# Designing a nanobody against cysteine dioxygenase

The target is cysteine dioxygenase from Variovorax sp.: MTTADIERMNERFAKLHLGVGKFAITLHHFTGPDVGDPHDHPYPFTTTILAGGYVEEVWRRGKDGWSSRLVHREVGSSHRVGASSIHRIVALPQGECVTSVVWHAEGARRREPRFYRLRRGVMQSRRWDEPRFRKMPPRP

The starting nanobody, numbered sequentially along its chain, is: EVQLVESGGGLVQAGGSLRLSCVASGITLGDGLNAWYRQPPGNERDWVATILGDVIYYADSVKGRFTVSRDNAKNTLYLQMNSLEPEDTATYYCWDGLEKIWGQGTLVTVSS

Here is the predicted structure of the unmutated complex.
């Protein structure tokens, strides 16, 4: 049995939730880059680029602090994203992108996604449902 | 206090060129994440190009005709637009990805 449900996140981003037998697949349709903050996710997932492609800004905490780089994800590619990976889509060379997303949620507890921003060398974050950023705690 | 100000828009004939400038104040552009967008009359704001460090990506519709550059001594982002077409008519906006702010826009009109 196949089911389908469309969830529109904003004018530039929609999700299509498909049930195929016992499996659930989410398709993401982007028609514009994210102009908001970098973020993480409730679960790890695998994403496959079905059409268009995208460029993402990927953040990393290194020995010398936080930095980011661009990664181009082309049609036909597939990659795994950890739940704590921090990124945002910043370019759509073909004007739009369709991806499939398979969440790795079995046996995992949902974590609350966060938004991130770098201010004066200090990384701050907030829960997706809270309005105020706070300084991230130091890490050993 | 943090501000982006675009300039260089105007009326130009098809096939012509324009250079847009985006001057930042209150923030240093450096090698950060910046972008150009455009909003055609009566339409949504569309992505044009993004730069991070020395890496630049363009929308396919402008690739080969538009060039982004950044002059850190002047704290200015540029968009060189060549071979302009009437479909390039739009208000062009500069965006800063660190502060997530927009400029006020500069209007480009391309006549046939």
């Amino acid at each position: 049995m196949t089911t389908a449900d469309i969830e529109r996140m904003n004018e530039r981003f929609a999700k299509l939730h498909l049930g195929v037998g016992k499996f659930a697949i989410t398709l993401h349709h982007f028609t514009g880059p994210d102009v908001g903050d970098p973020h993480d996710h409730p679960y790890p997932f695998t994403t496959t680029i079905l059409a268009g492609g995208y460029v993402e800004e990927v953040w990393r905490r290194g020995k010398d602090g936080w930095s980011s780089r661009l990664v181009h994800r082309e049609v036909g590619s597939s990659h795994r994203v950890g739940a704590s990976s921090i990124h945002r889509i910043v370019a759509l060379p073909q004007g739009e992108c369709v991806t499939s997303v398979v969440w790795h949620a079995e046996g995992a507890r949902r974590r609350e996604p966060r938004f991130y921003r770098l201010r004066r060398g200090v990384m701050q974050s907030r829960r997706w449902d809270e309005p105020r950023f706070r300084k991230m705690p130091p890490r050993p | 206090e943090v501000q982006l100000v675009e300039s260089g828009g105007g009326l130009v004939q098809a096939g012509g060129s324009l250079r847009l400038s985006c001057v930042a104040s209150g923030i240093t552009l450096g090698d950060g994440l910046n972008a150009w967008y455009r909003q055609p009359p009566g339409n949504e704001r569309d992505w044009v190009a993004t730069i991070l460090g020395d890496v630049i990506y363009y929308a396919d519709s402008v690739k080969g005709r538009f060039t982004v550059s950044r002059d850190n001594a002047k704290n200015t982002l540029y968009l060189q637009m060549n071979s302009l077409e009437p479909e390039d008519t739009a208000t062009y906006y500069c965006w800063d990805g660190l502060e997530k702010i927009w400029g006020q826009g500069t209007l480009v009109t391309v006549s046939s």

All structures and binding changes described here are computed predictions, not measurements.

1. K100L, in the binder's CDR3, outperforms the starting design in silico and becomes the incumbent. The lysine rests on target G36 and D37 and forms a salt bridge with D37, but it also sits near the positive target R119. Leucine keeps the packing and sheds both charge interactions, so a neutral side chain may suit this mixed-charge spot. Other contacts shift too: binder Y57 gains a hydrogen bond to target H72, while binder E44 loses its salt bridge to target R12.

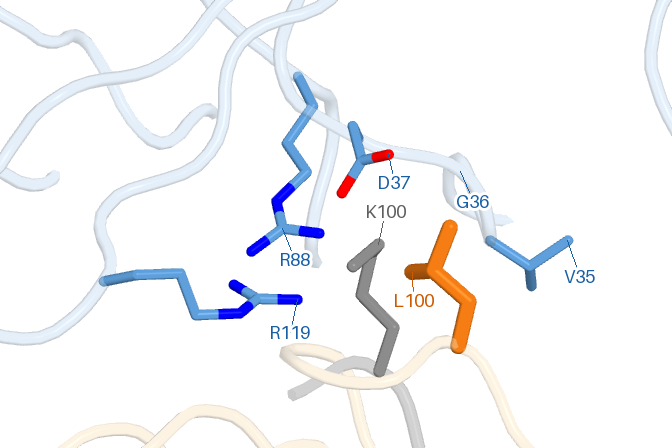
K100L beside target G36, D37 and R119, with the old side chain in gray, the new one in orange and target residues in blue. These views use one predicted model apiece and draw its polar contacts as dashes; the text follows the consensus of the predictions, so the two can differ.

2. With L52N in CDR2, the mutant underperforms the incumbent by a wide margin. The leucine lies against L70 on a target strand, whereas the asparagine version has no reliably predicted binding mode. A short, polar side chain probably offers too little nonpolar surface to cover L70.

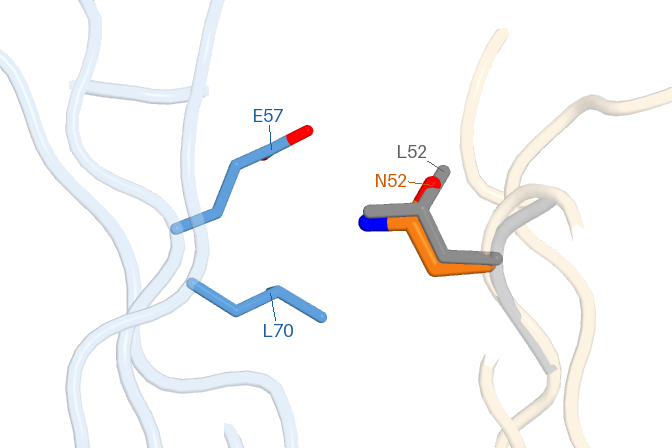
L52N, overlaid on the incumbent's pose, near target E57 and L70.

3. The CDR3 substitution L98E outperforms the incumbent in silico and joins K100L in the design. Leucine presses against target R119 while its backbone hydrogen-bonds to that residue. Glutamate retains only the backbone bond. A negative charge near arginine may be favorable, but no new salt bridge appears, so the contacts leave the gain largely unexplained.

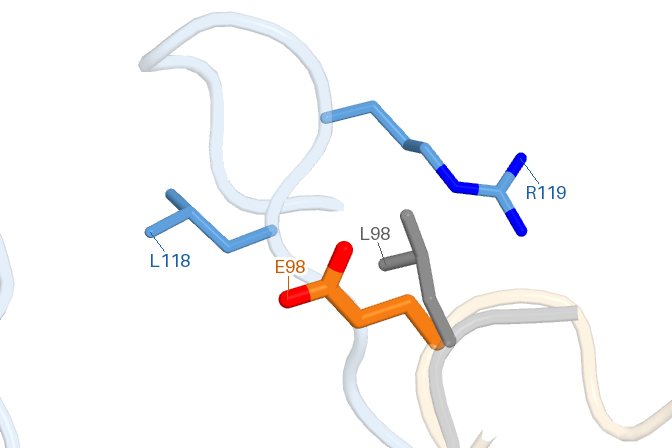
L98E alongside target L118 and R119.

4. L33A, in CDR1, heavily underperforms the incumbent. The binder's leucine sits on target V90, while alanine loses that contact and only grazes target E57 and R88. Binder Y57 also gives up its hydrogen bond to target H72. The likely problem is reach, since a lone methyl group cannot supply the hydrophobic contact that leucine makes.

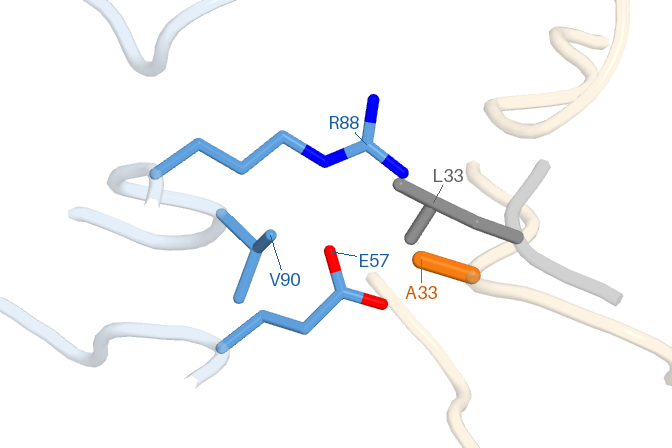
L33A with target E57, R88 and V90.

5. Back in CDR3, the L100F mutant underperforms severely in silico. Leucine fits against target G36 and D37, but with phenylalanine the complex cannot be modelled with confidence. Both side chains are nonpolar, which suggests that shape matters here and that a broad, rigid ring is a poor match for this target loop.

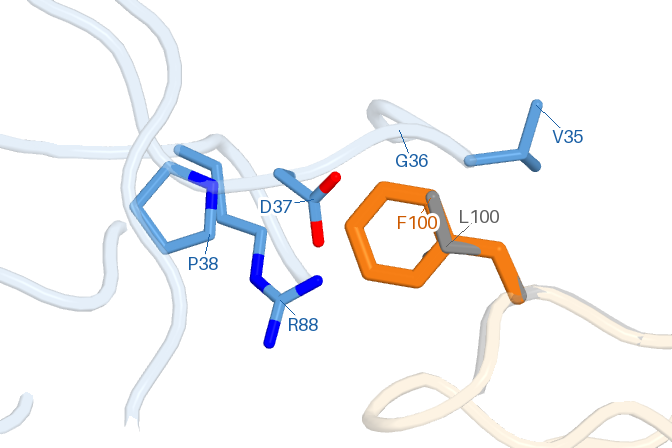
L100F, superimposed on the incumbent's pose, by the target stretch from V35 to P38.

6. L100R underperforms the incumbent by a large margin. Arginine covers target G36 and D37, as leucine does, and adds a salt bridge to D37. However, it also comes close to the positive target R117, and binder E98 loses its backbone hydrogen bond to target R119. As with the original lysine, pairing with D37 seems not to repay the cost of putting positive charge near the target's arginines.

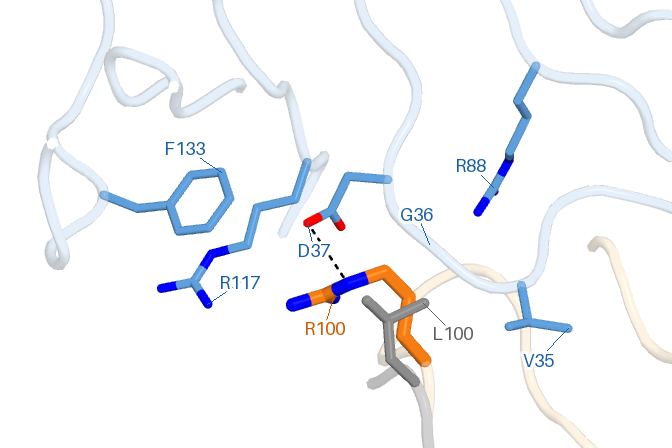
L100R among target G36, D37, R88 and R117.

7. E99W, also in CDR3, performs about level with the incumbent, which stays in place. Glutamate forms a salt bridge with target R119, and tryptophan packs against that same residue instead. Aromatic rings often associate well with arginine, so one useful interaction may be replacing another. Alternatively, this position may contribute little either way.

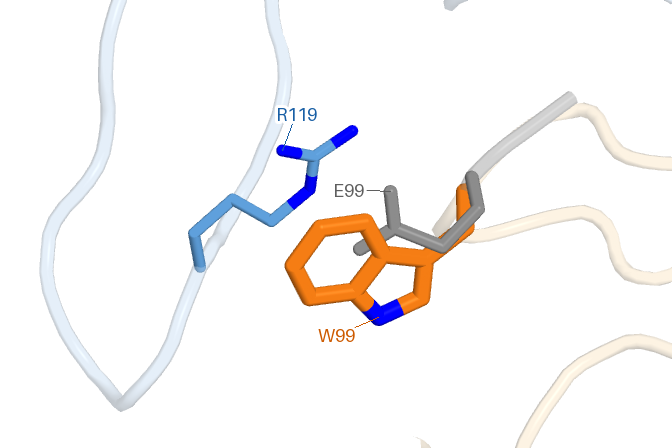
E99W next to target R119.

8. The L100N mutant greatly underperforms in silico. Leucine's contact with target G36 and D37 gives way to a complex with no dependable predicted arrangement. Asparagine is neutral and not much smaller than leucine, so avoiding charge and bulk is apparently not enough. The nonpolar surface of leucine seems to count as well.

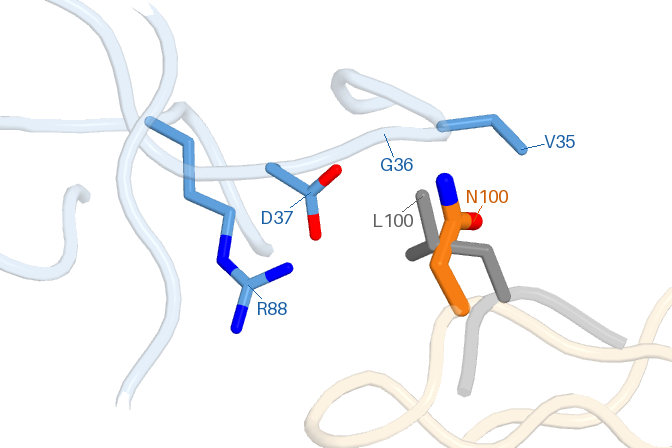
L100N with target V35, G36, D37 and R88.

9. In CDR2, L52F roughly matches the incumbent and is not carried forward. Phenylalanine preserves leucine's contact with target L70 and also reaches target E57, with no clear predicted benefit. Set beside the asparagine result, this suggests that position 52 has room for a larger side chain and that covering L70 is its main job.

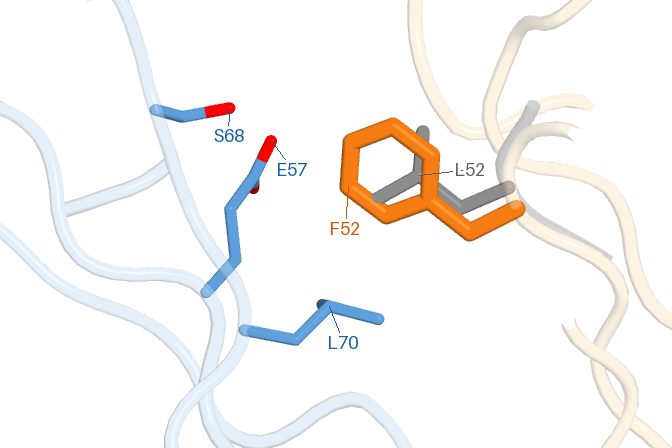
L52F near target E57, S68 and L70.

10. W95M, at the base of CDR3, underperforms the incumbent. Tryptophan lies against target V35, whereas methionine makes no consistent contact with the target. Binder T50 also stops packing on target V90, and a new salt bridge from binder E98 to target R88 does not make up the difference. The broad indole ring probably fills space beside V35 that a slender, flexible chain cannot.

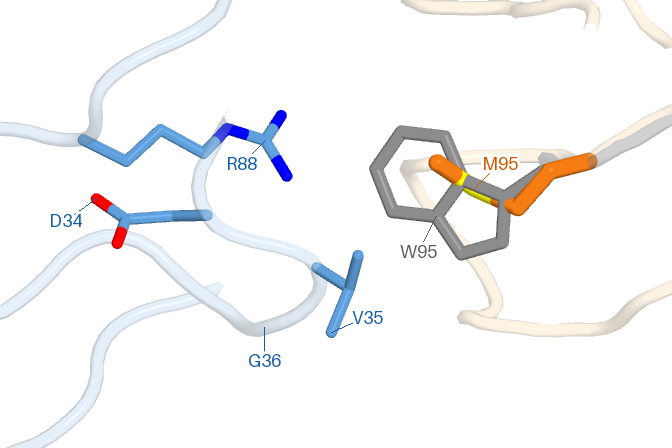
W95M beside target D34, V35, G36 and R88.

11. With L52K, the mutant outperforms the incumbent in silico and replaces it, carrying K100L and L98E along. Leucine touches only target L70. Lysine keeps that contact, packs against target S68 and hydrogen-bonds to it. Its hydrocarbon stem plausibly does leucine's job while its amino tip reaches a polar partner. Farther away, binder E44 and D46 gain salt bridges to target R12 and binder Y57 loses its hydrogen bond to target H72, so the gain may not be wholly local.

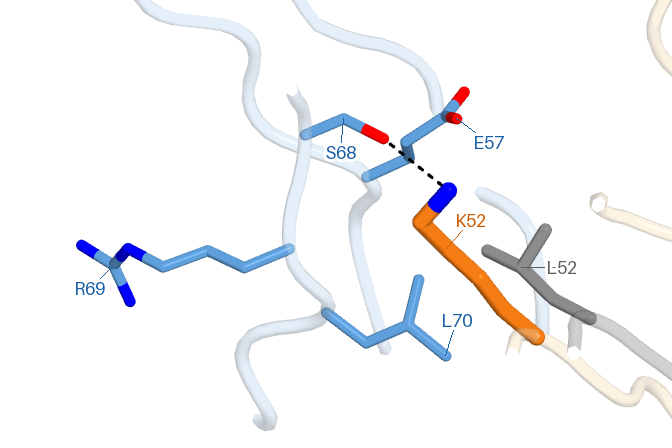
L52K along target S68, R69 and L70, with E57 also shown.

12. L100D underperforms the new incumbent. Aspartate gives up leucine's packing on target G36 and D37 and places a negative charge close to D37, where repulsion is expected. Binder W95 also shifts its contact from target V35 to R88. Side chains of either charge have now fared worse than leucine, supporting the idea that this site prefers a moderately sized nonpolar group.

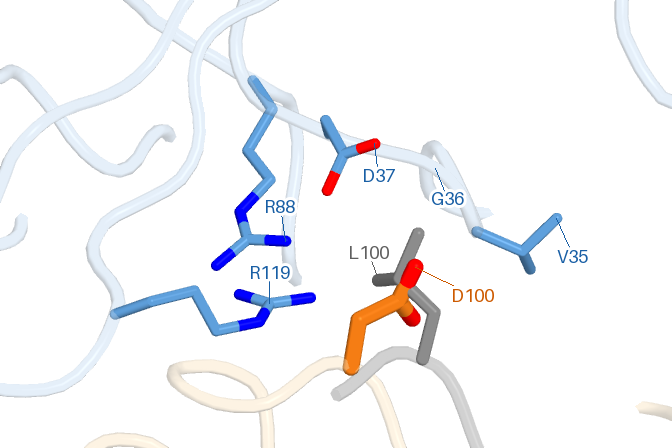
L100D with target G36, D37, R88 and R119.

13. The CDR3 mutant G97K underperforms drastically in silico. Glycine makes a backbone hydrogen bond to target R88, while the lysine version yields no trustworthy model of the complex. Positive charge near R88 could be responsible. So could the presence of a side chain at all, since glycine permits close approaches and backbone angles that other residues do not.

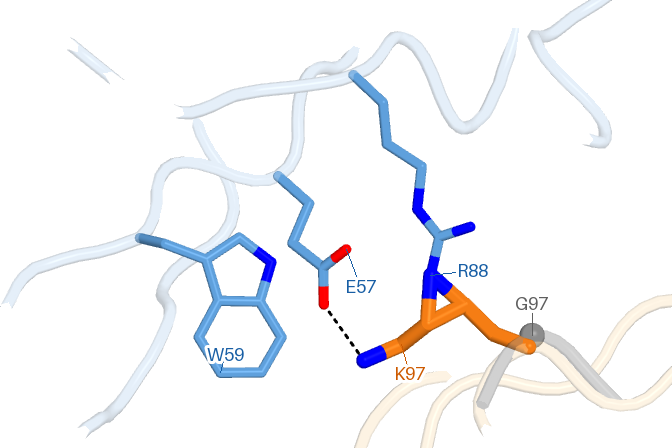
G97K near target E57, W59 and R88.

14. G97D underperforms the incumbent by a wide margin. Aspartate packs against target R88 and forms a salt bridge with it, but it loses glycine's backbone hydrogen bond and lands near the negative target E57. With both charges faring so poorly, the simplest reading is that this spot depends on glycine's small size or backbone geometry, although no other neutral residue is tested.

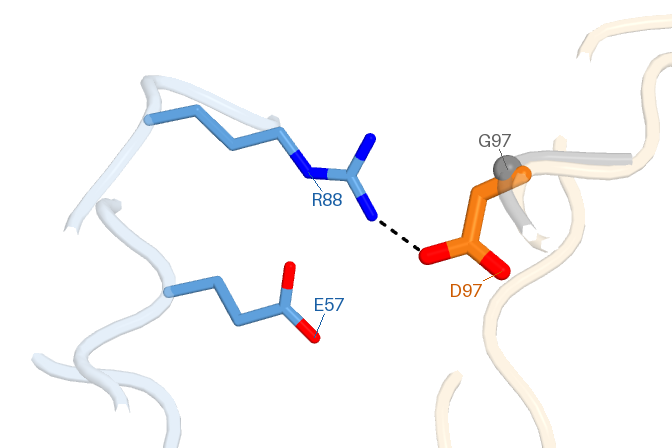
G97D with target E57 and R88.

15. In CDR1, L33F underperforms the incumbent in silico. Phenylalanine keeps leucine's contact with target V90 and adds one with target R88, but its neighbors rearrange. Binder T50 no longer packs on V90, and binder K52 trades its hydrogen bond to target S68 for a salt bridge with target E57. Alanine appears too small here and phenylalanine somewhat too bulky, leaving leucine as the best fit of the three.

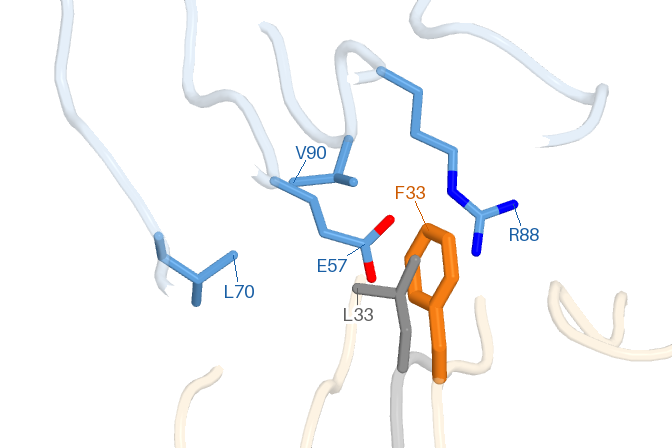
L33F among target E57, L70, R88 and V90.

The best design overall combines K100L, L98E and L52K. It far outperforms the starting nanobody in silico, and its interface is predicted with confidence.

Its sequence is: EVQLVESGGGLVQAGGSLRLSCVASGITLGDGLNAWYRQPPGNERDWVATIKGDVIYYADSVKGRFTVSRDNAKNTLYLQMNSLEPEDTATYYCWDGEELIWGQGTLVTVSS

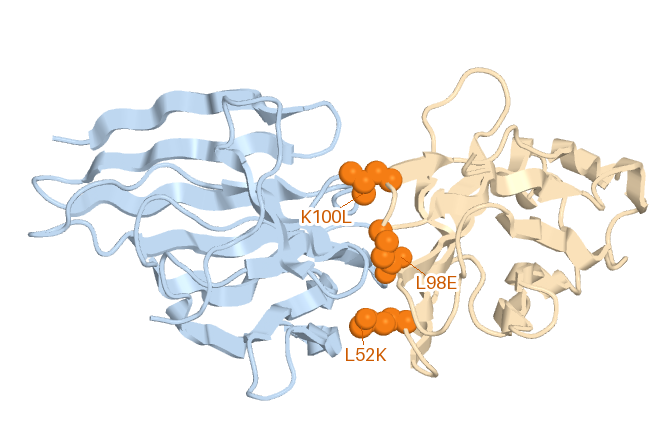
The final complex, with the target in pale blue, the binder in pale orange and the side chains that differ from the start as orange spheres.

For this target, the predictions favor well-fitted nonpolar contacts at three binder positions: leucine at 33 against target V90, tryptophan at 95 against target V35, and leucine at 100 against target G36 and D37. Position 52 does well with a side chain that covers target L70, and best with lysine, which also bonds to target S68. Position 97 favors glycine, whose backbone bonds to target R88. Near target R119, glutamate is preferred to leucine at 98, while 99 accepts either glutamate or tryptophan.

The rest of the modelled interface is not tested by substitution. Binder Y37 and W102 help cover target V35, binder W47 lies on target P33 and A91 through P93, and binder T50 and D60 hydrogen-bond to target V90 and to P93 and Q94, respectively. Binder V55 and Y57 add packing on target L70, and binder E44, R45 and D46 engage target R12.

The predictions argue against shrinking the side chain at 33 or 95, putting an aromatic ring at 33 or 100, using asparagine at 52 or 100, and placing a charge at 97 or 100. They also caution against chasing salt bridges: both R100 and D97 in the binder form one, yet each sits near a like charge, comes with the loss of a backbone hydrogen bond and is predicted to bind far less well.